# Fitting a minibinder to shikimate kinase

How do you grip a surface where greasy side chains sit among polar ones? This site on shikimate kinase from Vagococcus mixes valine, proline and methionine with threonine, glutamine and arginine. Covering the first group sheds water favorably, while burying the second calls for replacement hydrogen bonds. Every structure and outcome here is a computer prediction, with nothing measured in an assay.

The target: MNDGIVLVGFMGSGKSSVAQALSQQTSLPVVDLDRLIETTTGQTIPTIFSTQGEREFRHIETTCLRQVINMPAIISTGGGIVLSEENRHILKASFKTVVWLQADFDTYYKRITEDKQNSRPIANQSSKNDLAKIEQERRVLYEAVADVVIDVSKLTVNQIASQMLESIVK

The 78-residue starting binder: MTIKYPTKSDEEAVEIIREQLKKLKEDGISPDELENLVLPPQQNANGEWYVFVYYKSGKDKERILRILREVYDEYLKR

This is the structural model for those sequences.
Amino acid sequence: MNDGIVLVGFMGSGKSSVAQALSQQTSLPVVDLDRLIETTTGQTIPTIFSTQGEREFRHIETTCLRQVINMPAIISTGGGIVLSEENRHILKASFKTVVWLQADFDTYYKRITEDKQNSRPIANQSSKNDLAKIEQERRVLYEAVADVVIDVSKLTVNQIASQMLESIVK
Amino acid sequence: MTIKYPTKSDEEAVEIIREQLKKLKEDGISPDELENLVLPPQQNANGEWYVFVYYKSGKDKERILRILREVYDEYLKR
């Protein structure tokens, strides 16, 4: 019955923390897609980008998404997962509830700049204005795949998880 | 179908997963059959690490599960 949840959203939206809280409340395992990519390839994501390029990374990402999309799980995705048309098709065709963790850009930026272990290539190489443009361009894509939108700007991780579970009851 | 294999760390879980995938390929498990298998590293609420085995279904189930266990058992001996 519960096929699980896919979390989408820009970097800094709290997808990993929310996924862990959802797992604690639902008994579903967490699949962090970026972690699965790194485990499966034996390479970090920055290394994949620098040695093979973004196109190859998106192909690997799509392969991993296909493997997990039908697993009963809470899937945490990278912020760029929606850039691939094939990924958007997979998300829309699935039985999982796709949830967009939405905030205003300043909320994302604060979390990104306060995270000392940030390994995301775009965040490390971009000005604030560049990140805002990227985030704005991605918003339409998150909206296109999302079944549920939750504004996370004013909520704790546990409040987000609880609100999400209330919204998913069908 | 799910199975949990406890590990001592994230790094150990990753090593086990990569060896499991390697052995499955060496044994001739097809890419199509491997698509029914997901091996994410996991950490529970107590901070304990494990390999989570999810296998949807397939014709090589017993062979796959045997290989996954054999790799795990070899790591336990280390």
């Amino acid at each position: 019955m519960n096929d699980g949840i896919v979390l989408v959203g820009f970097m800094g939206s709290g997808k990993s923390s929310v996924a862990q809280a959802l797992s604690q409340q639902t008994s579903l395992p967490v699949v962090d897609l970026d972690r699965l990519i790194e485990t499966t390839t034996g390479q970090t994501i920055p290394t994949i980008f620098s040695t093979q390029g973004e196109r190859e990374f998106r192909h690997i990402e799509t392969t991993c998404l296909r493997q997990v999309i039908n697993m009963p799980a809470i899937i945490s995705t990278g912020g760029g997962i929606v850039l691939s048309e094939e990924n958007r098709h997979i998300l829309k065709a699935s039985f999982k509830t796709v949830v967009w963790l939405q905030a205003d850009f300043d909320t994302y930026y604060k979390r990104i700049t306060e995270d000392k272990q940030n390994s995301r290539p775009i965040a490390n190489q971009s000005s604030k204005n560049d990140l805002a443009k990227i985030e704005q361009e991605r918003r339409v894509l998150y909206e296109a795949v999302a079944d549920v939108v939750i504004d996370v700007s004013k909520l704790t991780v546990n409040q987000i998880a609880s609100q999400m579970l209330e919204s998913i009851v069908k | 179908m799910t199975i949990k294999y406890p590990t001592k760390s994230d790094e150990e879980a990753v090593e086990i997963i990569r060896e499991q995938l390697k052995k499955l390929k060496e044994d001739g498990i097809s890419p199509d059959e491997l698509e029914n298998l997901v091996l994410p590293p996991q950490q529970n609420a107590n901070g304990e690490w494990y390999v989570f085995v999810y296998y949807k279904s397939g014709k090589d189930k017993e062979r796959i599960l045997r290989i996954l266990r054999e790799v795990y058992d070899e790591y336990l001996k280390r």

The binder's first helix lies against the target's Arg35, Thr39 and Thr40. Its second and third strands cover the target's Pro29 to Val31 and much of the stretch from Gln67 to Pro72. Each mutant is compared with the parent sequence, meaning the best design so far. Residues belong to the binder unless marked as the target's.

1. Suppose we swap in D10N, I17L and K56Q. Is that an upgrade for predicted binding? No, a downgrade. In the parent sequence, Asp10 forms a salt bridge with target Arg35, Ile17 rests on target Thr39, and Lys56 has no stable partner. The mutant cannot be placed reliably. Losing the aspartate's charge is a plausible cause, though all three changes are suspects.

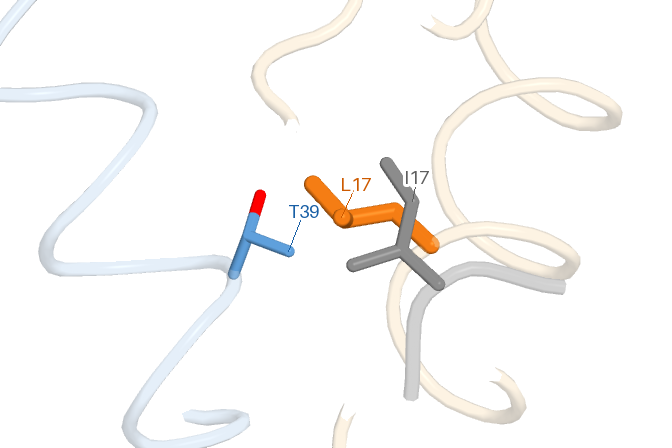
I17L beside target Thr39, with the old side chain in gray, the new one in orange and the target in blue. These views use one predicted model apiece and draw its polar contacts as dashes; a bond that most other predictions lack is treated as absent in the text.

2. Would P40I with Y54W hurt the binder's grip? No, the predicted grip improves greatly, and both mutations carry forward. On the third strand, Tyr54 covers target Met71 and Pro72, and the broader tryptophan also reaches target Asn70. On the second, Ile40 trades proline's contact with target Val31 for light touches on target Val30, Val31, Leu36 and Met71. Leu37 gains a backbone hydrogen bond to target Gln67, while Ala45 leaves target Gln24. Wider nonpolar coverage may explain the gain.

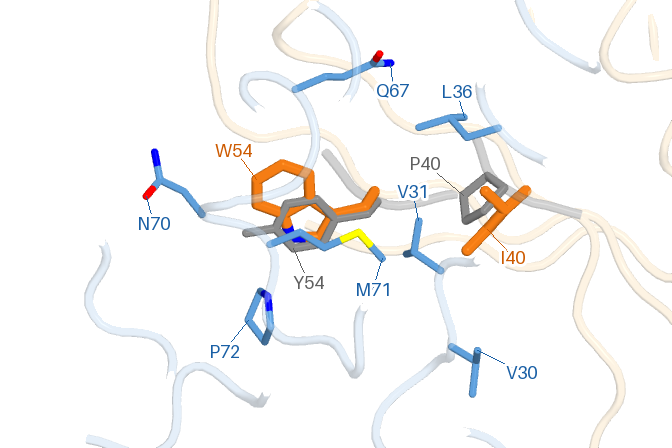
Y54W and P40I with target Val30, Val31, Leu36, Gln67, Asn70, Met71 and Pro72.

3. Does the R18Q, A45K, F52L mutant lose or gain affinity? It gains predicted affinity and becomes the parent sequence. Arg18 by now only skims target Thr39 and Gly42, whereas glutamine's amide hydrogen-bonds to that threonine's backbone. Lys45 brushes target Gln24 from a loop, and Leu21 settles onto target Thr40. Leu52 keeps phenylalanine's contact with target Pro29 but gives up target Met71. The hydrogen bond may contribute, though it is not tested separately.

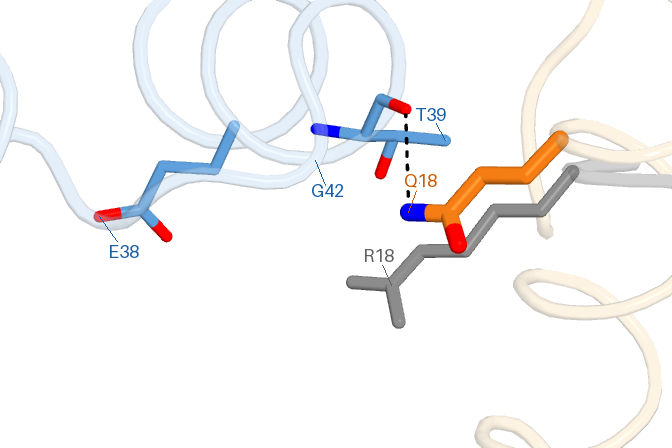
R18Q near target Glu38, Thr39 and Gly42.

4. Would L34Q plus P41F be a gain or a loss? A large predicted loss. Leu34, in the second helix, grazes target Gln67, and Pro41 grazes target Thr39. The mutant has no trustworthy binding position. Replacing a compact, rigid proline with a bulky ring may disturb the second strand.

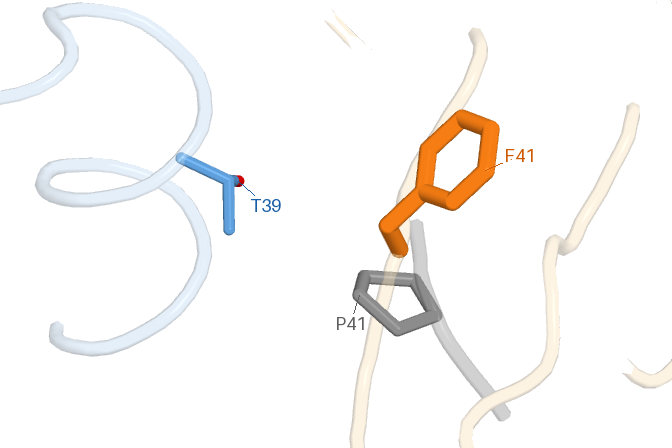
P41F beside target Thr39.

5. After V14A, L37S and L52R, does binding go down? Yes, the prediction goes down. Ala14 loses valine's slight contact with target Arg35, Ser37 lacks the backbone bond to target Gln67, and Ile17 slips off target Thr39. Arg52 still lies on target Pro29, but brings a charge to a nonpolar spot. New contacts from Gln18, Ile40 and Pro41 apparently fail to compensate.

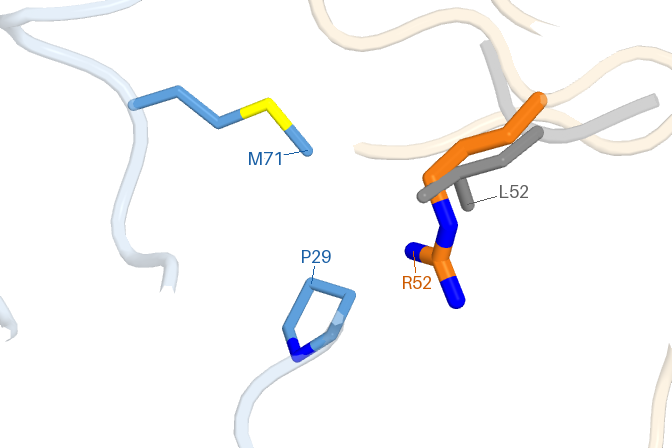
L52R with target Pro29 and Met71.

6. Is V14W with L39A an upgrade or a downgrade? A predicted downgrade. Trp14 presses against target Thr39 and Gly42, where valine makes only glancing contact. Ala39, like leucine, stays lightly against target Leu36, and it also brushes target Thr39. Ile40 closes on target Leu36 while Leu21 loses target Thr40. The contacts do not clearly explain the decline.

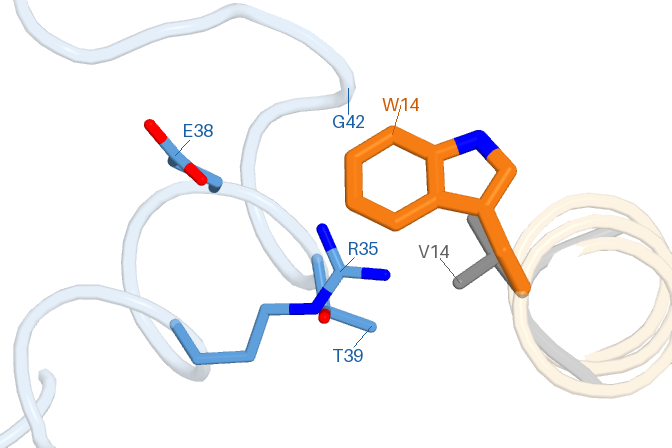
V14W among target Arg35, Glu38, Thr39 and Gly42.

7. Suppose we introduce L21M, L39M and K56W. Would that be an upgrade? No, binding is predicted to weaken. Met21 loses leucine's hold on target Thr40, and Gln18 loses its hydrogen bond, suggesting that flexible methionine seats this helix less well. Met39 still just reaches target Leu36, and Trp56 gives up lysine's faint contact with target Asn70.

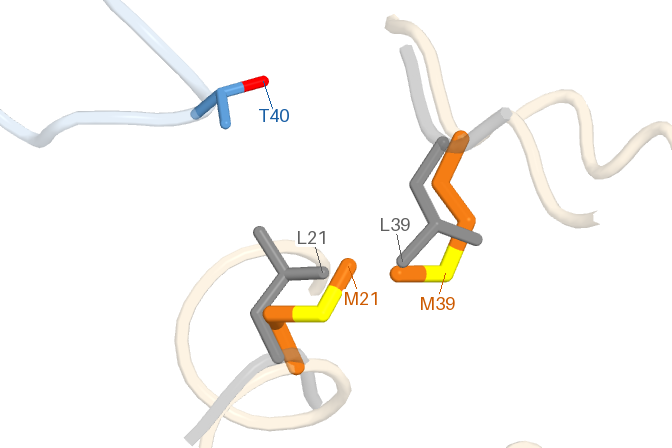
L21M and L39M with target Thr40.

8. Would V38I, L39H and K56Y hurt the grip? Yes, modelled binding weakens sharply, and no dependable complex emerges. Val38 normally nestles against target Gln67, Val68 and Met71, while Leu39 and Lys56 are marginal contacts. Extra bulk at 38 or a polar ring at 39 could unsettle the strand.

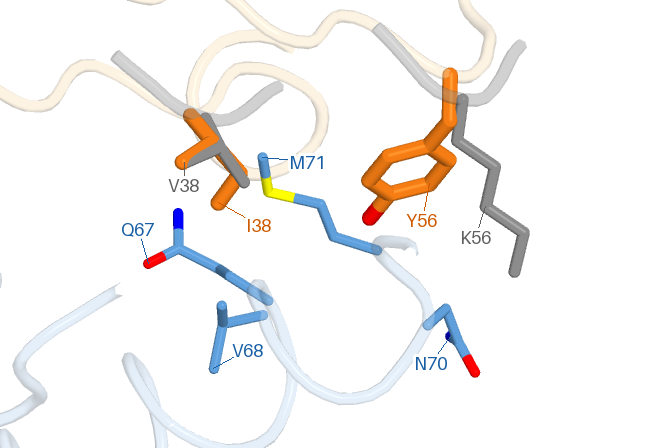
V38I and K56Y near target Gln67, Val68, Asn70 and Met71.

9. Does the D27E, E35L, L37V mutant lose or gain affinity? It gains in the prediction, and all three mutations are kept. Glu27, like aspartate, has no lasting partner. Leu35 skims target Thr63 and Gln67 as glutamate does, Val37 preserves the backbone bond to that glutamine, and Leu21 eases off target Thr40. These contacts do not explain the gain. Perhaps removing a charge at the rim helps, or valine's preference for strands does.

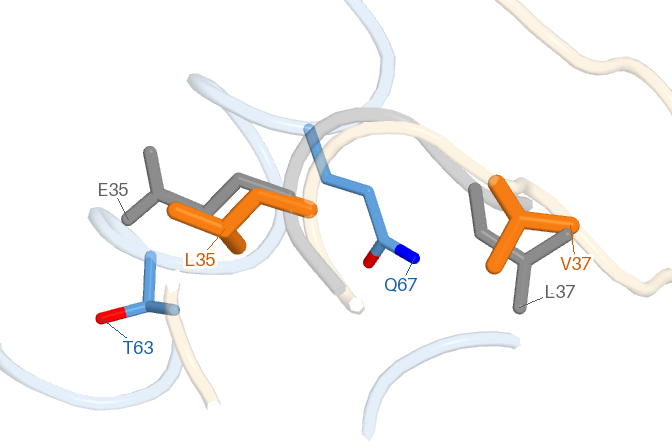
E35L and L37V beside target Thr63 and Gln67.

10. Would P41A with Q42W be a gain or a loss? A heavy predicted loss. Ala41 matches proline's light touch on target Arg35. Gln42 hydrogen-bonds to the backbone of target Val30, but tryptophan lies on target Pro29 instead. Nonpolar contact may be a poor substitute for that bond, and proline's rigidity is also gone.

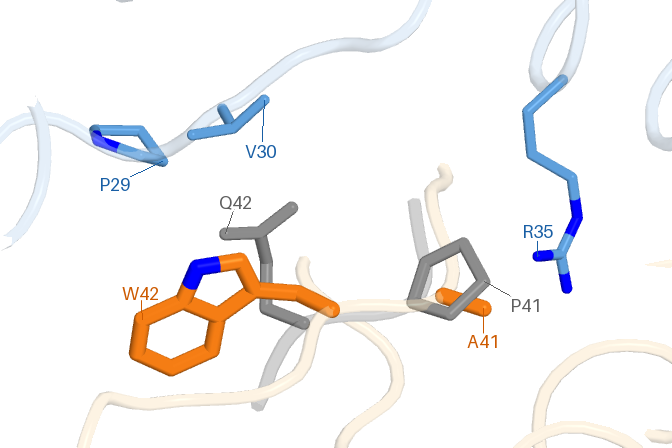
Q42W and P41A with target Pro29, Val30 and Arg35.

11. After L21F, L39Y and I40V, does binding go down? Yes, computed binding falls steeply. Phe21 and Tyr39 only graze target Thr40 and Leu36 respectively, just as the leucines do. Val40 sits on target Val31 but loses isoleucine's wider reach. The rings may add bulk without benefit while the smaller valine leaves nonpolar surface uncovered.

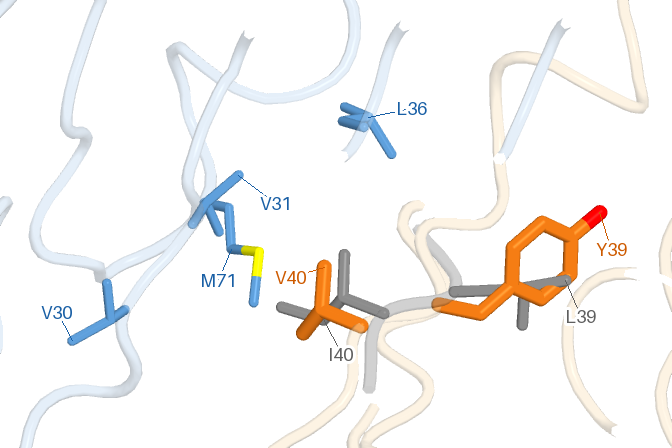
I40V and L39Y with target Val30, Val31, Leu36 and Met71.

12. Is V38S with L39F an upgrade or a downgrade? A major predicted downgrade. Ser38 loses target Met71 and scarcely reaches target Gln67 and Val68, so it is probably too small and polar for valine's place. Phe39 adds only a brush with target Thr39. Ile40 and Leu52 move onto target Met71, and Leu34 gains a backbone bond to target Gln67, without rescuing the mutant.

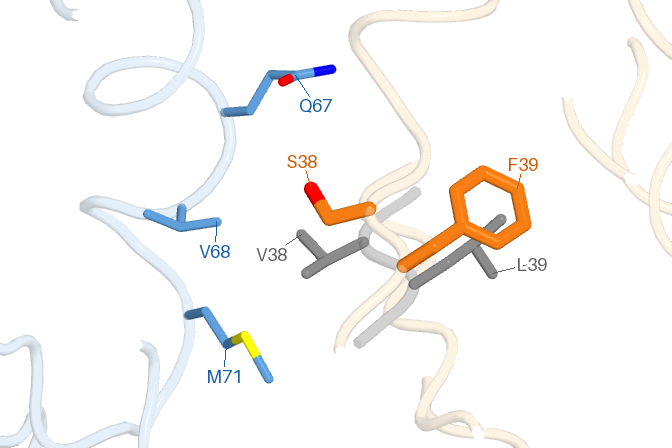
V38S and L39F by target Gln67, Val68 and Met71.

13. Suppose we swap in N44D and Y55F. Is that an upgrade? No, the prediction is more of a wash, and the parent sequence stays. Neither strand position consistently touches the target before or after, which may be why an added charge and a lost hydroxyl matter so little.

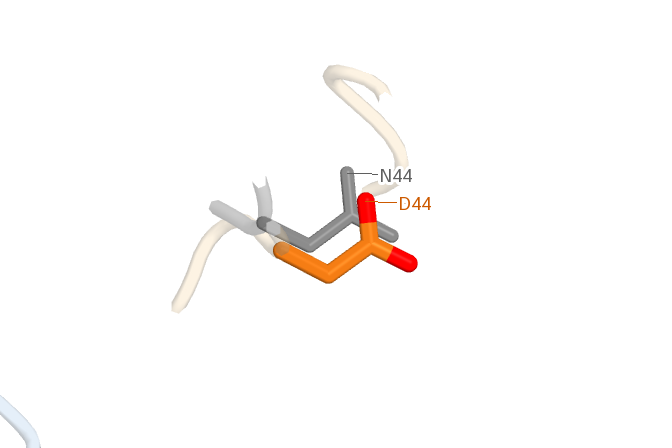
N44D, with no target residue close enough to draw.

14. Would D10N, L34M and V38I hurt the grip? Yes, the predicted grip is much weaker. Ile38 keeps valine's three partners, and Met34 grazes target Gln67 as leucine does. The clearest change is that neutral Asn10 loses the salt bridge to target Arg35. Both mutants carrying D10N decline, which points toward that charge without isolating it.

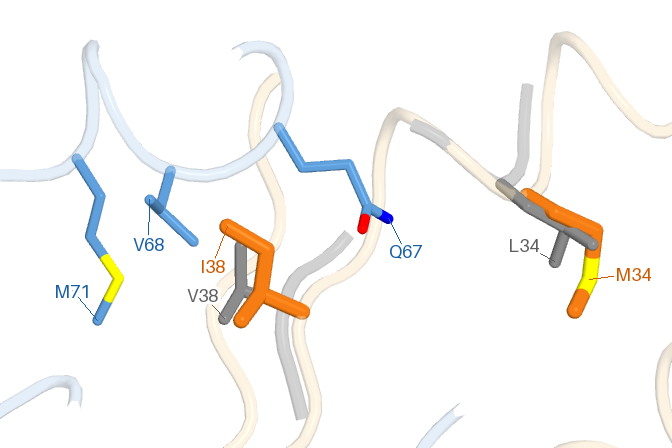
V38I and L34M with target Gln67, Val68 and Met71.

15. Does the V38Y, Q42E, K45I mutant lose or gain affinity? It loses a great deal of predicted affinity, and its placement is uncertain. Tyrosine may overfill valine's niche. Glutamate lacks the amide hydrogens that Gln42 can offer target Val30, and isoleucine replaces a lysine now resting on target Gln24.

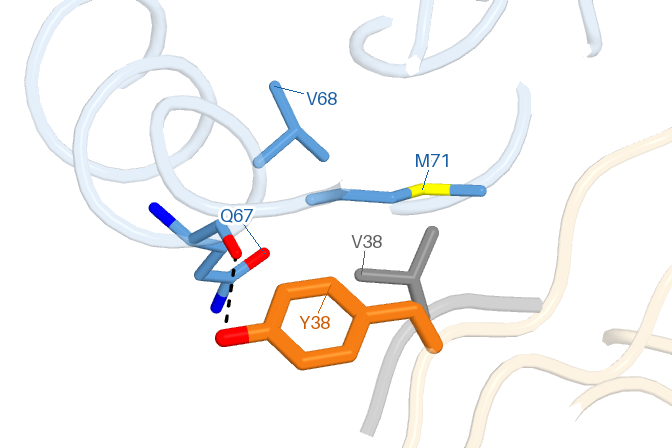
V38Y against target Gln67, Val68 and Met71.

The best design is mutant 9, which combines R18Q, D27E, E35L, L37V, P40I, A45K, F52L and Y54W. It is predicted to bind far better than the start, with a confidently modelled interface.

Its sequence: MTIKYPTKSDEEAVEIIQEQLKKLKEEGISPDELLNVVLIPQQNKNGEWYVLVWYKSGKDKERILRILREVYDEYLKR

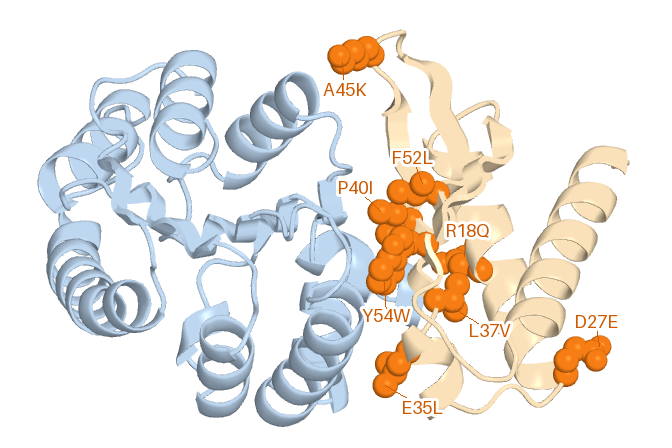
The final complex, with the target in pale blue, the binder in pale orange and the changed side chains as orange spheres.

What does this target want? The predictions favor a nonpolar strand surface: compact Val38 against target Gln67, Val68 and Met71, broad Trp54 over target Asn70 to Pro72, Leu52 on target Pro29, and Ile40 spanning the hydrophobic residues nearby. Ile17 covers target Thr39, and Lys45 rests on target Gln24.

They also favor specific polar partners: a negative charge at position 10 for target Arg35, glutamines at 18 and 42 for the backbone of target Thr39 and Val30, and a position 37 whose backbone can bond to target Gln67.

The predictions argue against neutralizing Asp10, resizing Val38, or replacing Leu39, Pro41 or Gln42. These changes always come in combination with others, so each is a caution whose individual cost remains unknown.